# A nanobody against a DUF190 protein, mutant by mutant

The target was a DUF190 domain-containing protein from Acidimicrobiales, and the sequence used may represent a single domain of it.

Target sequence: MDEIATKVSIFFSEDDRLHHHSLHEAVLNRAKDYGVTGATVWRGIEGFGRSGHVRTSRFPDANTGLPLVVELIDSPERMEDFLMTIGDLAHGFLVTKEEVRVTRIQIPAS

Starting binder, a 125-residue nanobody (VHH): QVQLQESGGGLVQAGGSLRLSCAASGRTSSVKGMGWFRQAPGKEREFVATINFKGGSTYYTDSVKGRFTISRDNAKNTVYLQMNSLKPDDTAVYYCAAALLAGPKPTSLIHYDYWGQGTQVTVSS

This is the structural model for those sequences.
């Protein structure tokens, strides 16, 4: 049984913070509290964003945070509602949205 | 893993009542809510009602408000759908569903992790 959902990707780095918390952790915690259907944080090995600085695990500077992507999946209405609640965290960051088909693989009862 | 078993479906005349039951077994402590969906011939499966296990709040699709009541028996891990004032348009296979995450407006199929096999409800005019 397929359903249409919205997948959102928010592009952060390990260095992006709000007060005492990293932004990716803050978004993940809010997603958990809201009950977002799925949320995953991905760490990139190399990339750049709004600063233009390449962030990579290959340089010796251990203080340079790696690229992160927070991936969220939920029904279109709930995703839209959730995104409105995190404007304080995600304002100014690159966000991508895509329509996806979602299913749960189920084994028929015998 | 959670298994769901519906019962209580059948044939009823318009204006009548039925009570559906859904018994949950397995790792039921992980279930945060349960609900009912229905599917009429030729239509997509649609949300009917849900109950949040924390606080007991309920939510209903508009077409059943005031006629259907969802309730829970904590001791038996069982959820009920009391269907009153039934109409021919209520004819469908009714499916019980269980959610491992609590969230607002749990009206989409993707919000539910486990499903029963369904029970037929037929309302004759």

The site on the target combined helical residues (Y34, E77, R78, D81), strand residues (E3, I4, A5, D74, V102) and loop residues (M1, G35, V36, T37, S75, R104, Q106). The nanobody approached it mainly through CDR3. Numbering is sequential along each chain and follows no antibody scheme.

All structures and binding effects here were computed, so however plausible, they remain unmeasured predictions. Each mutant was built on the baseline, meaning the best design up to that point, and compared with it. Replacements always refer to the binder.

## 1. K105P

With K105P in place, the binder was predicted to bind far worse. In CDR3, K105 had formed salt bridges with E77 and D81 on a target helix, and the mutant had no reliable docked structure. Proline removes the positive charge and restricts the backbone, and either effect could have been responsible. The starting design remained the baseline.

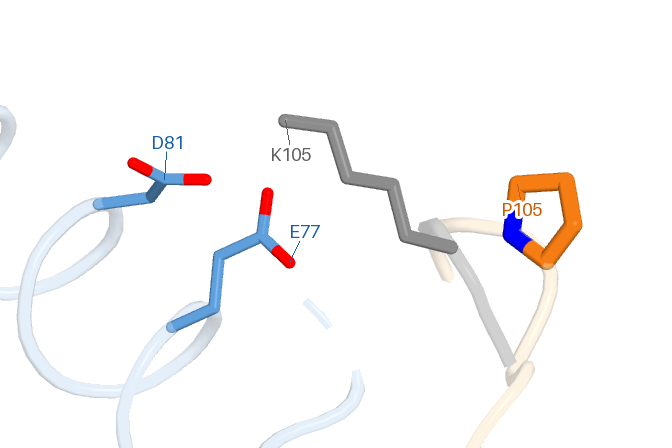
K105P overlaid on the earlier pose beside target E77 and D81, with the old side chain gray, the new one orange and target residues blue. These views use one predicted model apiece and draw its polar contacts as dashes; the text goes by what most predictions agree on, which may be fewer bonds.

## 2. I110F

I110F pushed predicted binding upward. The CDR3 isoleucine had packed against target E3, D74, S75 and V102, with a backbone hydrogen bond to target R104. Phenylalanine kept these, reached target A5 and T37, and added a backbone hydrogen bond to E3. The larger ring probably filled this patch more completely, outweighing the loss of hydrogen bonds from binder S108 to E3 and binder H111 to S75. This mutant became the baseline.

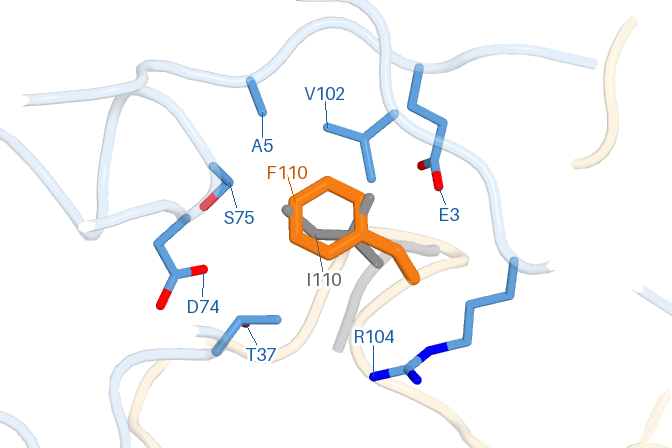
I110F among target E3, A5, T37, D74, S75, V102 and R104.

## 3. D113N

D113N fell far short of the baseline in predicted binding. D113, late in CDR3, had made a salt bridge with target R104, and the mutant could not be placed with confidence. Asparagine is nearly the same shape but neutral, so it presumably gave up the charge pairing without offering anything in exchange. The baseline kept its aspartate.

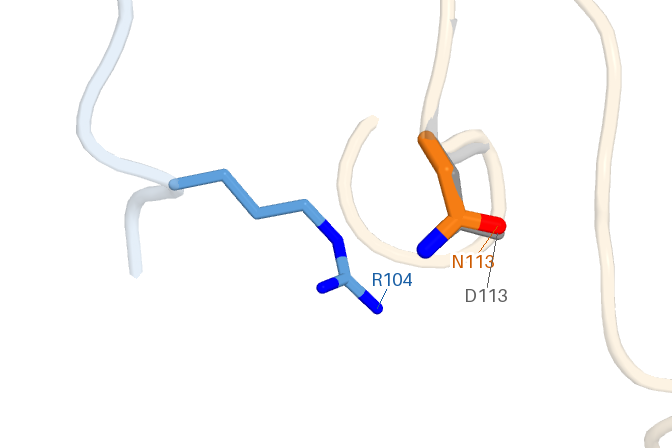
D113N overlaid on the earlier pose beside target R104.

## 4. N52D/G55K/F110I

The predicted binding outlook for N52D/G55K/F110I was negative, and the mutant was dropped. Positions 52 and 55, in CDR2, made no persistent target contact before or after. Returning to isoleucine at 110 gave up packing on target A5 and T37, and both this residue and binder L109 lost their backbone hydrogen bonds to target E3. Framework R45 of the binder gained packing on target M1. The reversion was the likeliest cause, given mutant 2, although the CDR2 replacements may have contributed.

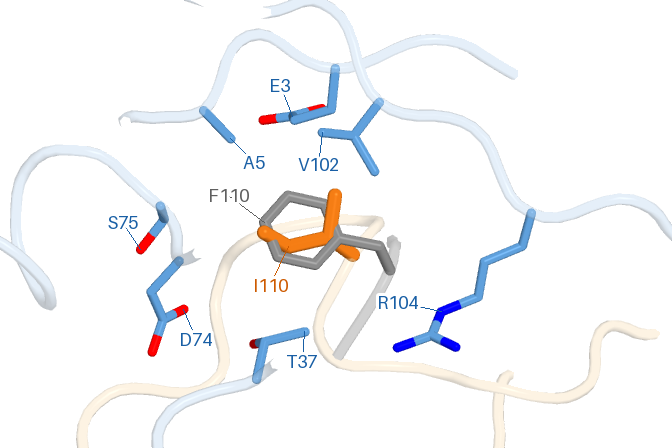
F110I among target E3, A5, T37, D74, S75, V102 and R104.

## 5. H111G

Under H111G, interaction with the target was predicted to be strongly disfavoured. The CDR3 histidine had hydrogen-bonded to target D74 and R78 and packed against R78. Glycine has no side chain to do this and also loosens the backbone, which may explain why no dependable complex emerged. H111 stayed.

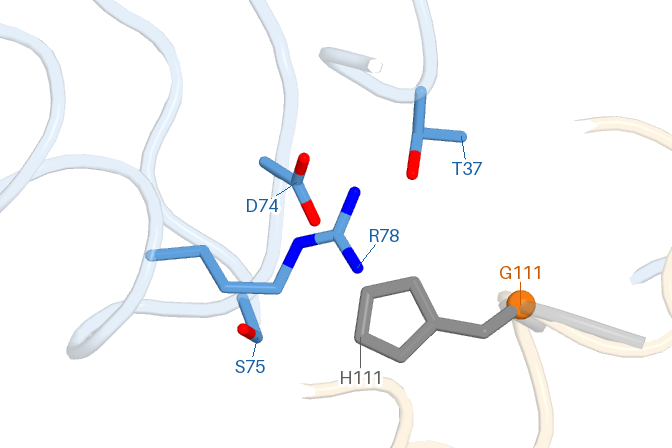
H111G overlaid on the earlier pose near target T37, D74, S75 and R78.

## 6. G103L/F110I/H111Q

The computed binding call for G103L/F110I/H111Q was a large loss, and the baseline stood. Binder G103 had only brushed target Y34, G35 and R78, and leucine may have crowded that spot. The mutant also surrendered the F110 ring and exchanged H111 for a polar side chain lacking its flat face. With no trustworthy pose and the replacements made together, the blame could not be apportioned.

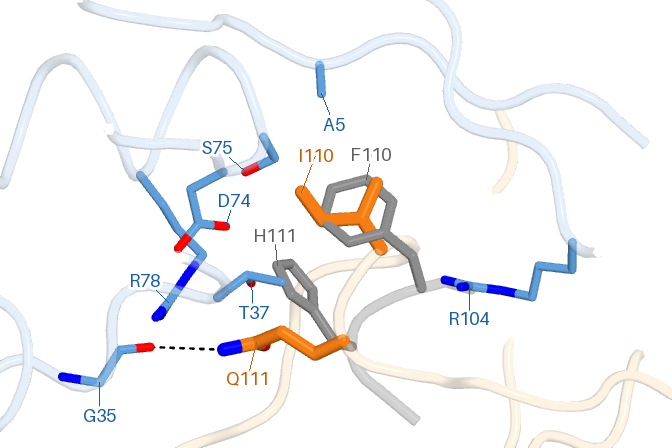
F110I and H111Q near target A5, G35, T37, D74, S75, R78 and R104.

## 7. K105R

With K105R, the nanobody was expected to bind better. In the baseline, which carried F110, K105 paired only with target E77, whereas arginine bridged both E77 and D81. Its longer reach and broad guanidinium group probably suited carboxylates spaced a helical turn apart. Binder H111 lost its hydrogen bond to target R78, evidently an affordable price. R105 joined F110 in the baseline.

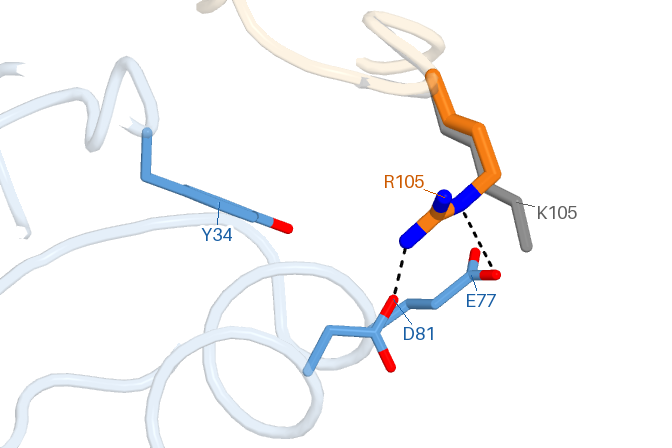
K105R beside target Y34, E77 and D81.

## 8. S108A

S108A left predicted binding about where it was. This CDR3 serine had grazed target E3 and S75, and alanine grazed only E3. The serine's hydrogen bond to E3 had already disappeared with I110F, so its hydroxyl probably had little left to contribute. The baseline was unchanged.

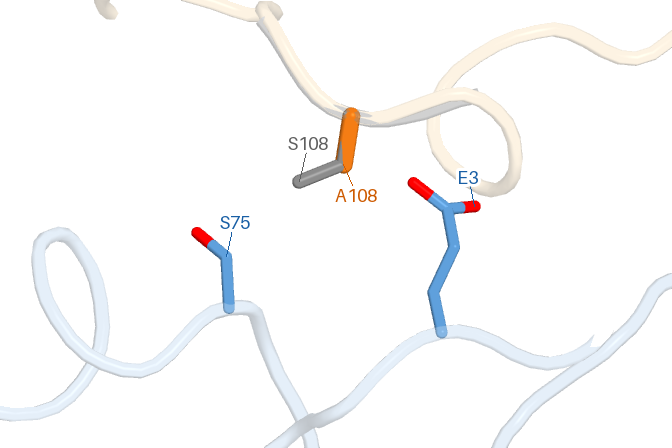
S108A beside target E3 and S75.

## 9. A102P/G103P/P106V

A102P/G103P/P106V badly underperformed the baseline in the prediction and was discarded. The original CDR3 residues had made only glancing contacts: A102 with target Y34 and G35, G103 with those and R78, and P106 with R78. Such slight contacts hardly explained the loss of a credible pose. More likely, adding consecutive prolines and removing another reshaped the stretch that presented binder P104 and R105.

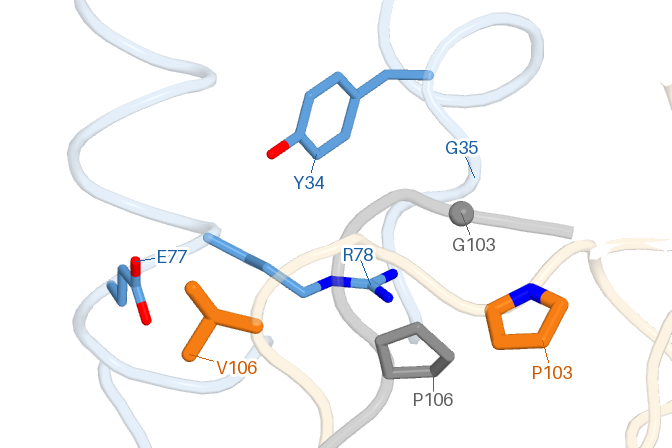
P106V and G103P overlaid on the earlier pose near target Y34, G35, E77 and R78.

## 10. D113H

For D113H, the computed outlook was strongly negative. The salt bridge to target R104 was again removed, and no convincing complex was found. Histidine is mostly neutral, and its small, polar ring apparently could not make up for the lost charge pair. D113 was retained.

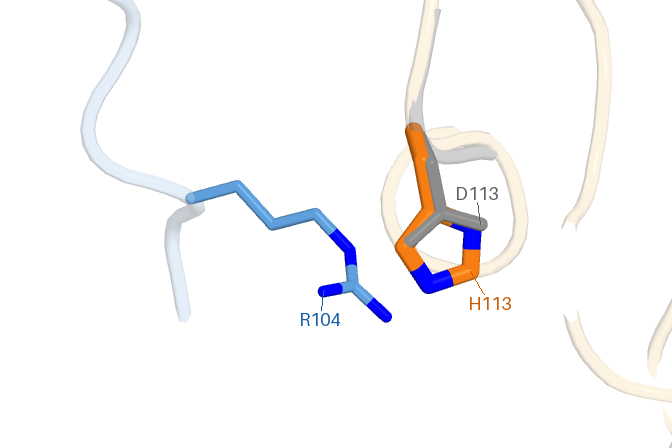
D113H overlaid on the earlier pose beside target R104.

## 11. R105N

R105N was expected to disfavour the interaction severely. Arginine had paired with target E77 and D81, whereas the short, neutral asparagine gave no well-defined pose. Since asparagine lacks proline's backbone restriction, this result and mutant 1 together pointed to a need for a long, positive side chain. The baseline kept R105.

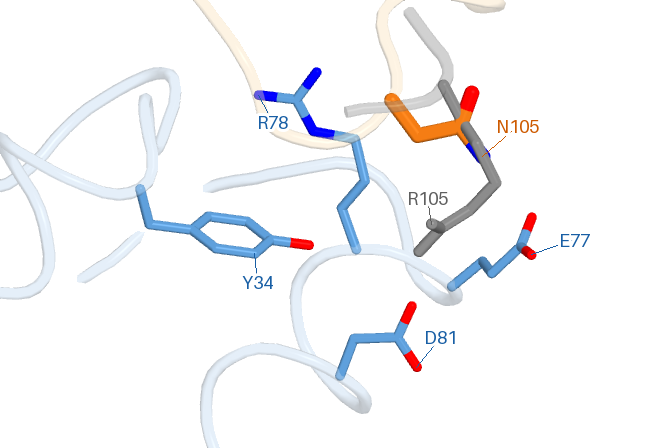
R105N overlaid on the earlier pose near target Y34, E77, R78 and D81.

## 12. F110Y

The predicted call for F110Y was a heavy loss, so phenylalanine stayed. F110 had nestled among target E3, A5, T37, D74, S75 and V102, and adding just a hydroxyl left the binder without a reliable placement. That group lengthens the ring and is costly to take out of water, so it may have been hard to accommodate without shifting the loop.

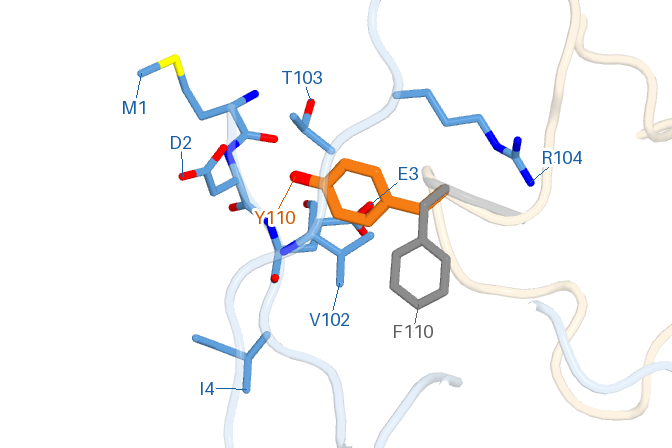
F110Y overlaid on the earlier pose near target M1, D2, E3, I4, V102, T103 and R104.

## 13. P104Q/F110G/D113P

With P104Q/F110G/D113P, the binder plausibly bound far worse, by the prediction, and the mutant was set aside. Binder P104 had packed on target Y34 and made a backbone hydrogen bond to target R78. It was replaced along with the F110 ring and the D113 charge that faced target R104. No credible complex remained, and any of these changes might have sufficed.

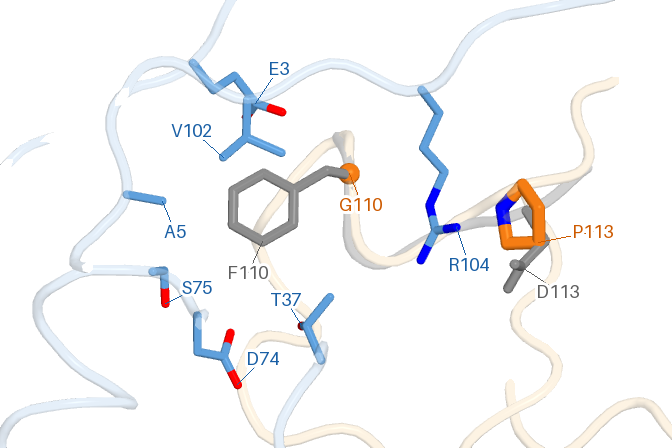
F110G and D113P overlaid on the earlier pose near target E3, A5, T37, D74, S75, V102 and R104.

## 14. L101Q/S108A/D113W

L101Q/S108A/D113W moved predicted binding upward and became the baseline. In CDR3, L101 had only skimmed target V36 and T37. Glutamine hydrogen-bonded to the backbone of target G35 and V36 and packed on G35, a natural role for an amide beside a loop. A108 made little contact, as before.

W113 traded the salt bridge for packing on target R104. A broad indole can lie against arginine, and may have compensated where asparagine and histidine had not. S108A alone had been neutral, so the gain probably came from Q101, W113 or both. Neither was tested singly, and Q101 might even have masked a cost at 113.

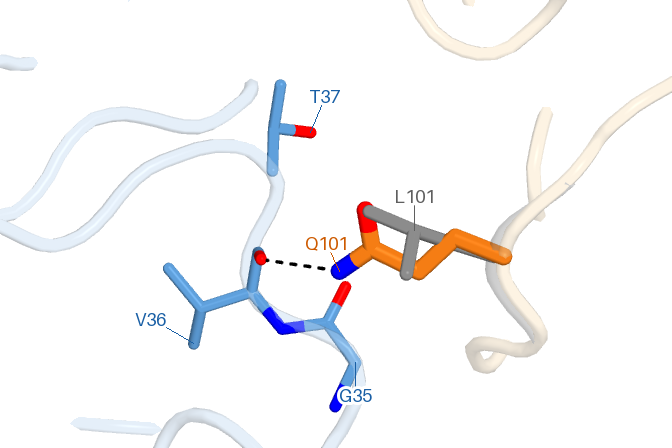
L101Q beside target G35, V36 and T37.

## 15. Q101K/L109P/H111Y

Q101K/L109P/H111Y trailed the baseline by a wide predicted margin and was not kept. It removed the Q101 amide that bonded to target G35 and V36. It also put proline, which has no backbone NH, where L109 had packed on target E3 and made a backbone hydrogen bond to it. Tyrosine was bulkier than H111, which had bonded to target D74 and packed on R78. The mutant could not be docked convincingly, and the individual effects remained unresolved.

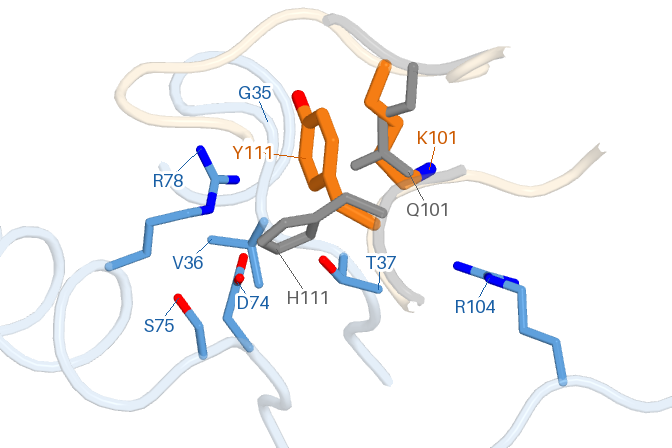
H111Y and Q101K near target G35, V36, T37, D74, S75, R78 and R104.

## 16. G103T/L109V/F110Y

The predicted outlook for G103T/L109V/F110Y was sharply negative, and the baseline held. Several contacts were nevertheless new. Binder T103 packed on target G35 and R78 and hydrogen-bonded to R78, V109 kept its hold on target E3 and reached M1, and Y110 bonded to the backbone of target I4 and S75.

However, position 110 lost its packing on target T37 and D74 and its backbone bond to E3, while binder Q101 lost its grip on G35 and V36. The loop had probably shifted, giving up more than it gained. Mutant 12 made tyrosine a suspect, though not necessarily the only one.

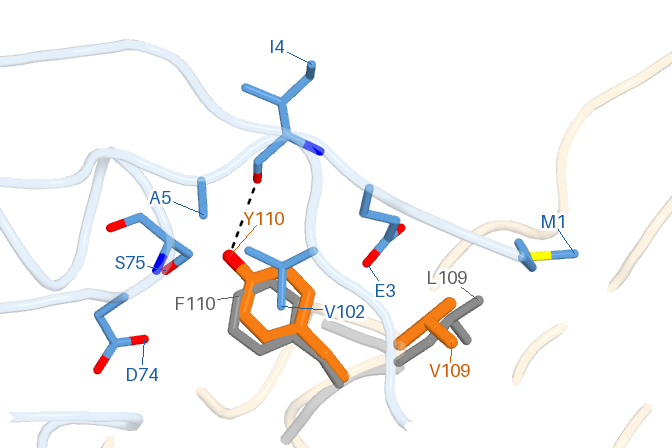
F110Y and L109V near target M1, E3, I4, A5, D74, S75 and V102.

## What the target wanted

The best design was mutant 14, carrying L101Q/K105R/S108A/I110F/D113W relative to the start. It was predicted to bind far better than the starting nanobody, with a confidently modelled interface.

Final sequence: QVQLQESGGGLVQAGGSLRLSCAASGRTSSVKGMGWFRQAPGKEREFVATINFKGGSTYYTDSVKGRFTISRDNAKNTVYLQMNSLKPDDTAVYYCAAALQAGPRPTALFHYWYWGQGTQVTVSS

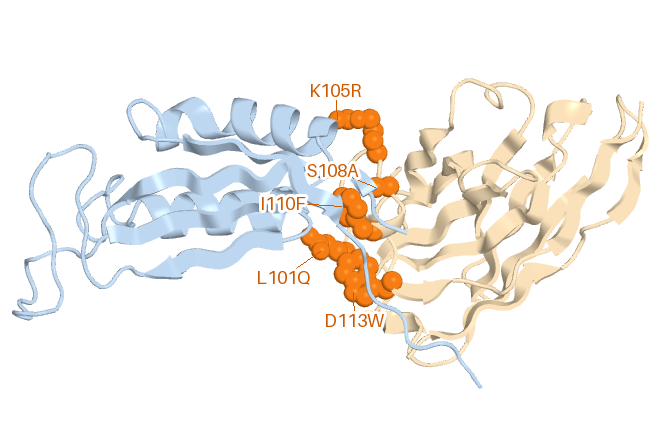
The final complex, with the target pale blue, the binder pale orange and side chains that differ from the start as orange spheres.

The predictions favoured an interface carried by CDR3, with only a peripheral contact from framework E44 to target M1. The best-supported choices were phenylalanine at binder 110, against the patch around target A5, T37 and V102, and arginine at 105, spanning target E77 and D81. Histidine at 111 suited target D74 and R78. Binder P104 lay on target Y34, while the backbones of binder 109, 110 and 112 bonded to target E3 or R104.

With less certainty, the predictions favoured glutamine at 101 for the target's G35 and V36 backbone. Position 113 appeared to need either a negative charge or, alongside Q101, a large aromatic face against target R104. Position 108 accepted serine or alanine.

The predictions argued against tyrosine or smaller residues at 110, loss of the positive charge at 105, removal of the side chain at 111, and asparagine or histidine at 113. Every mutant that added a proline to CDR3 or replaced G103 also fared much worse, though mostly in combinations, so the modelled loop shape seemed worth preserving.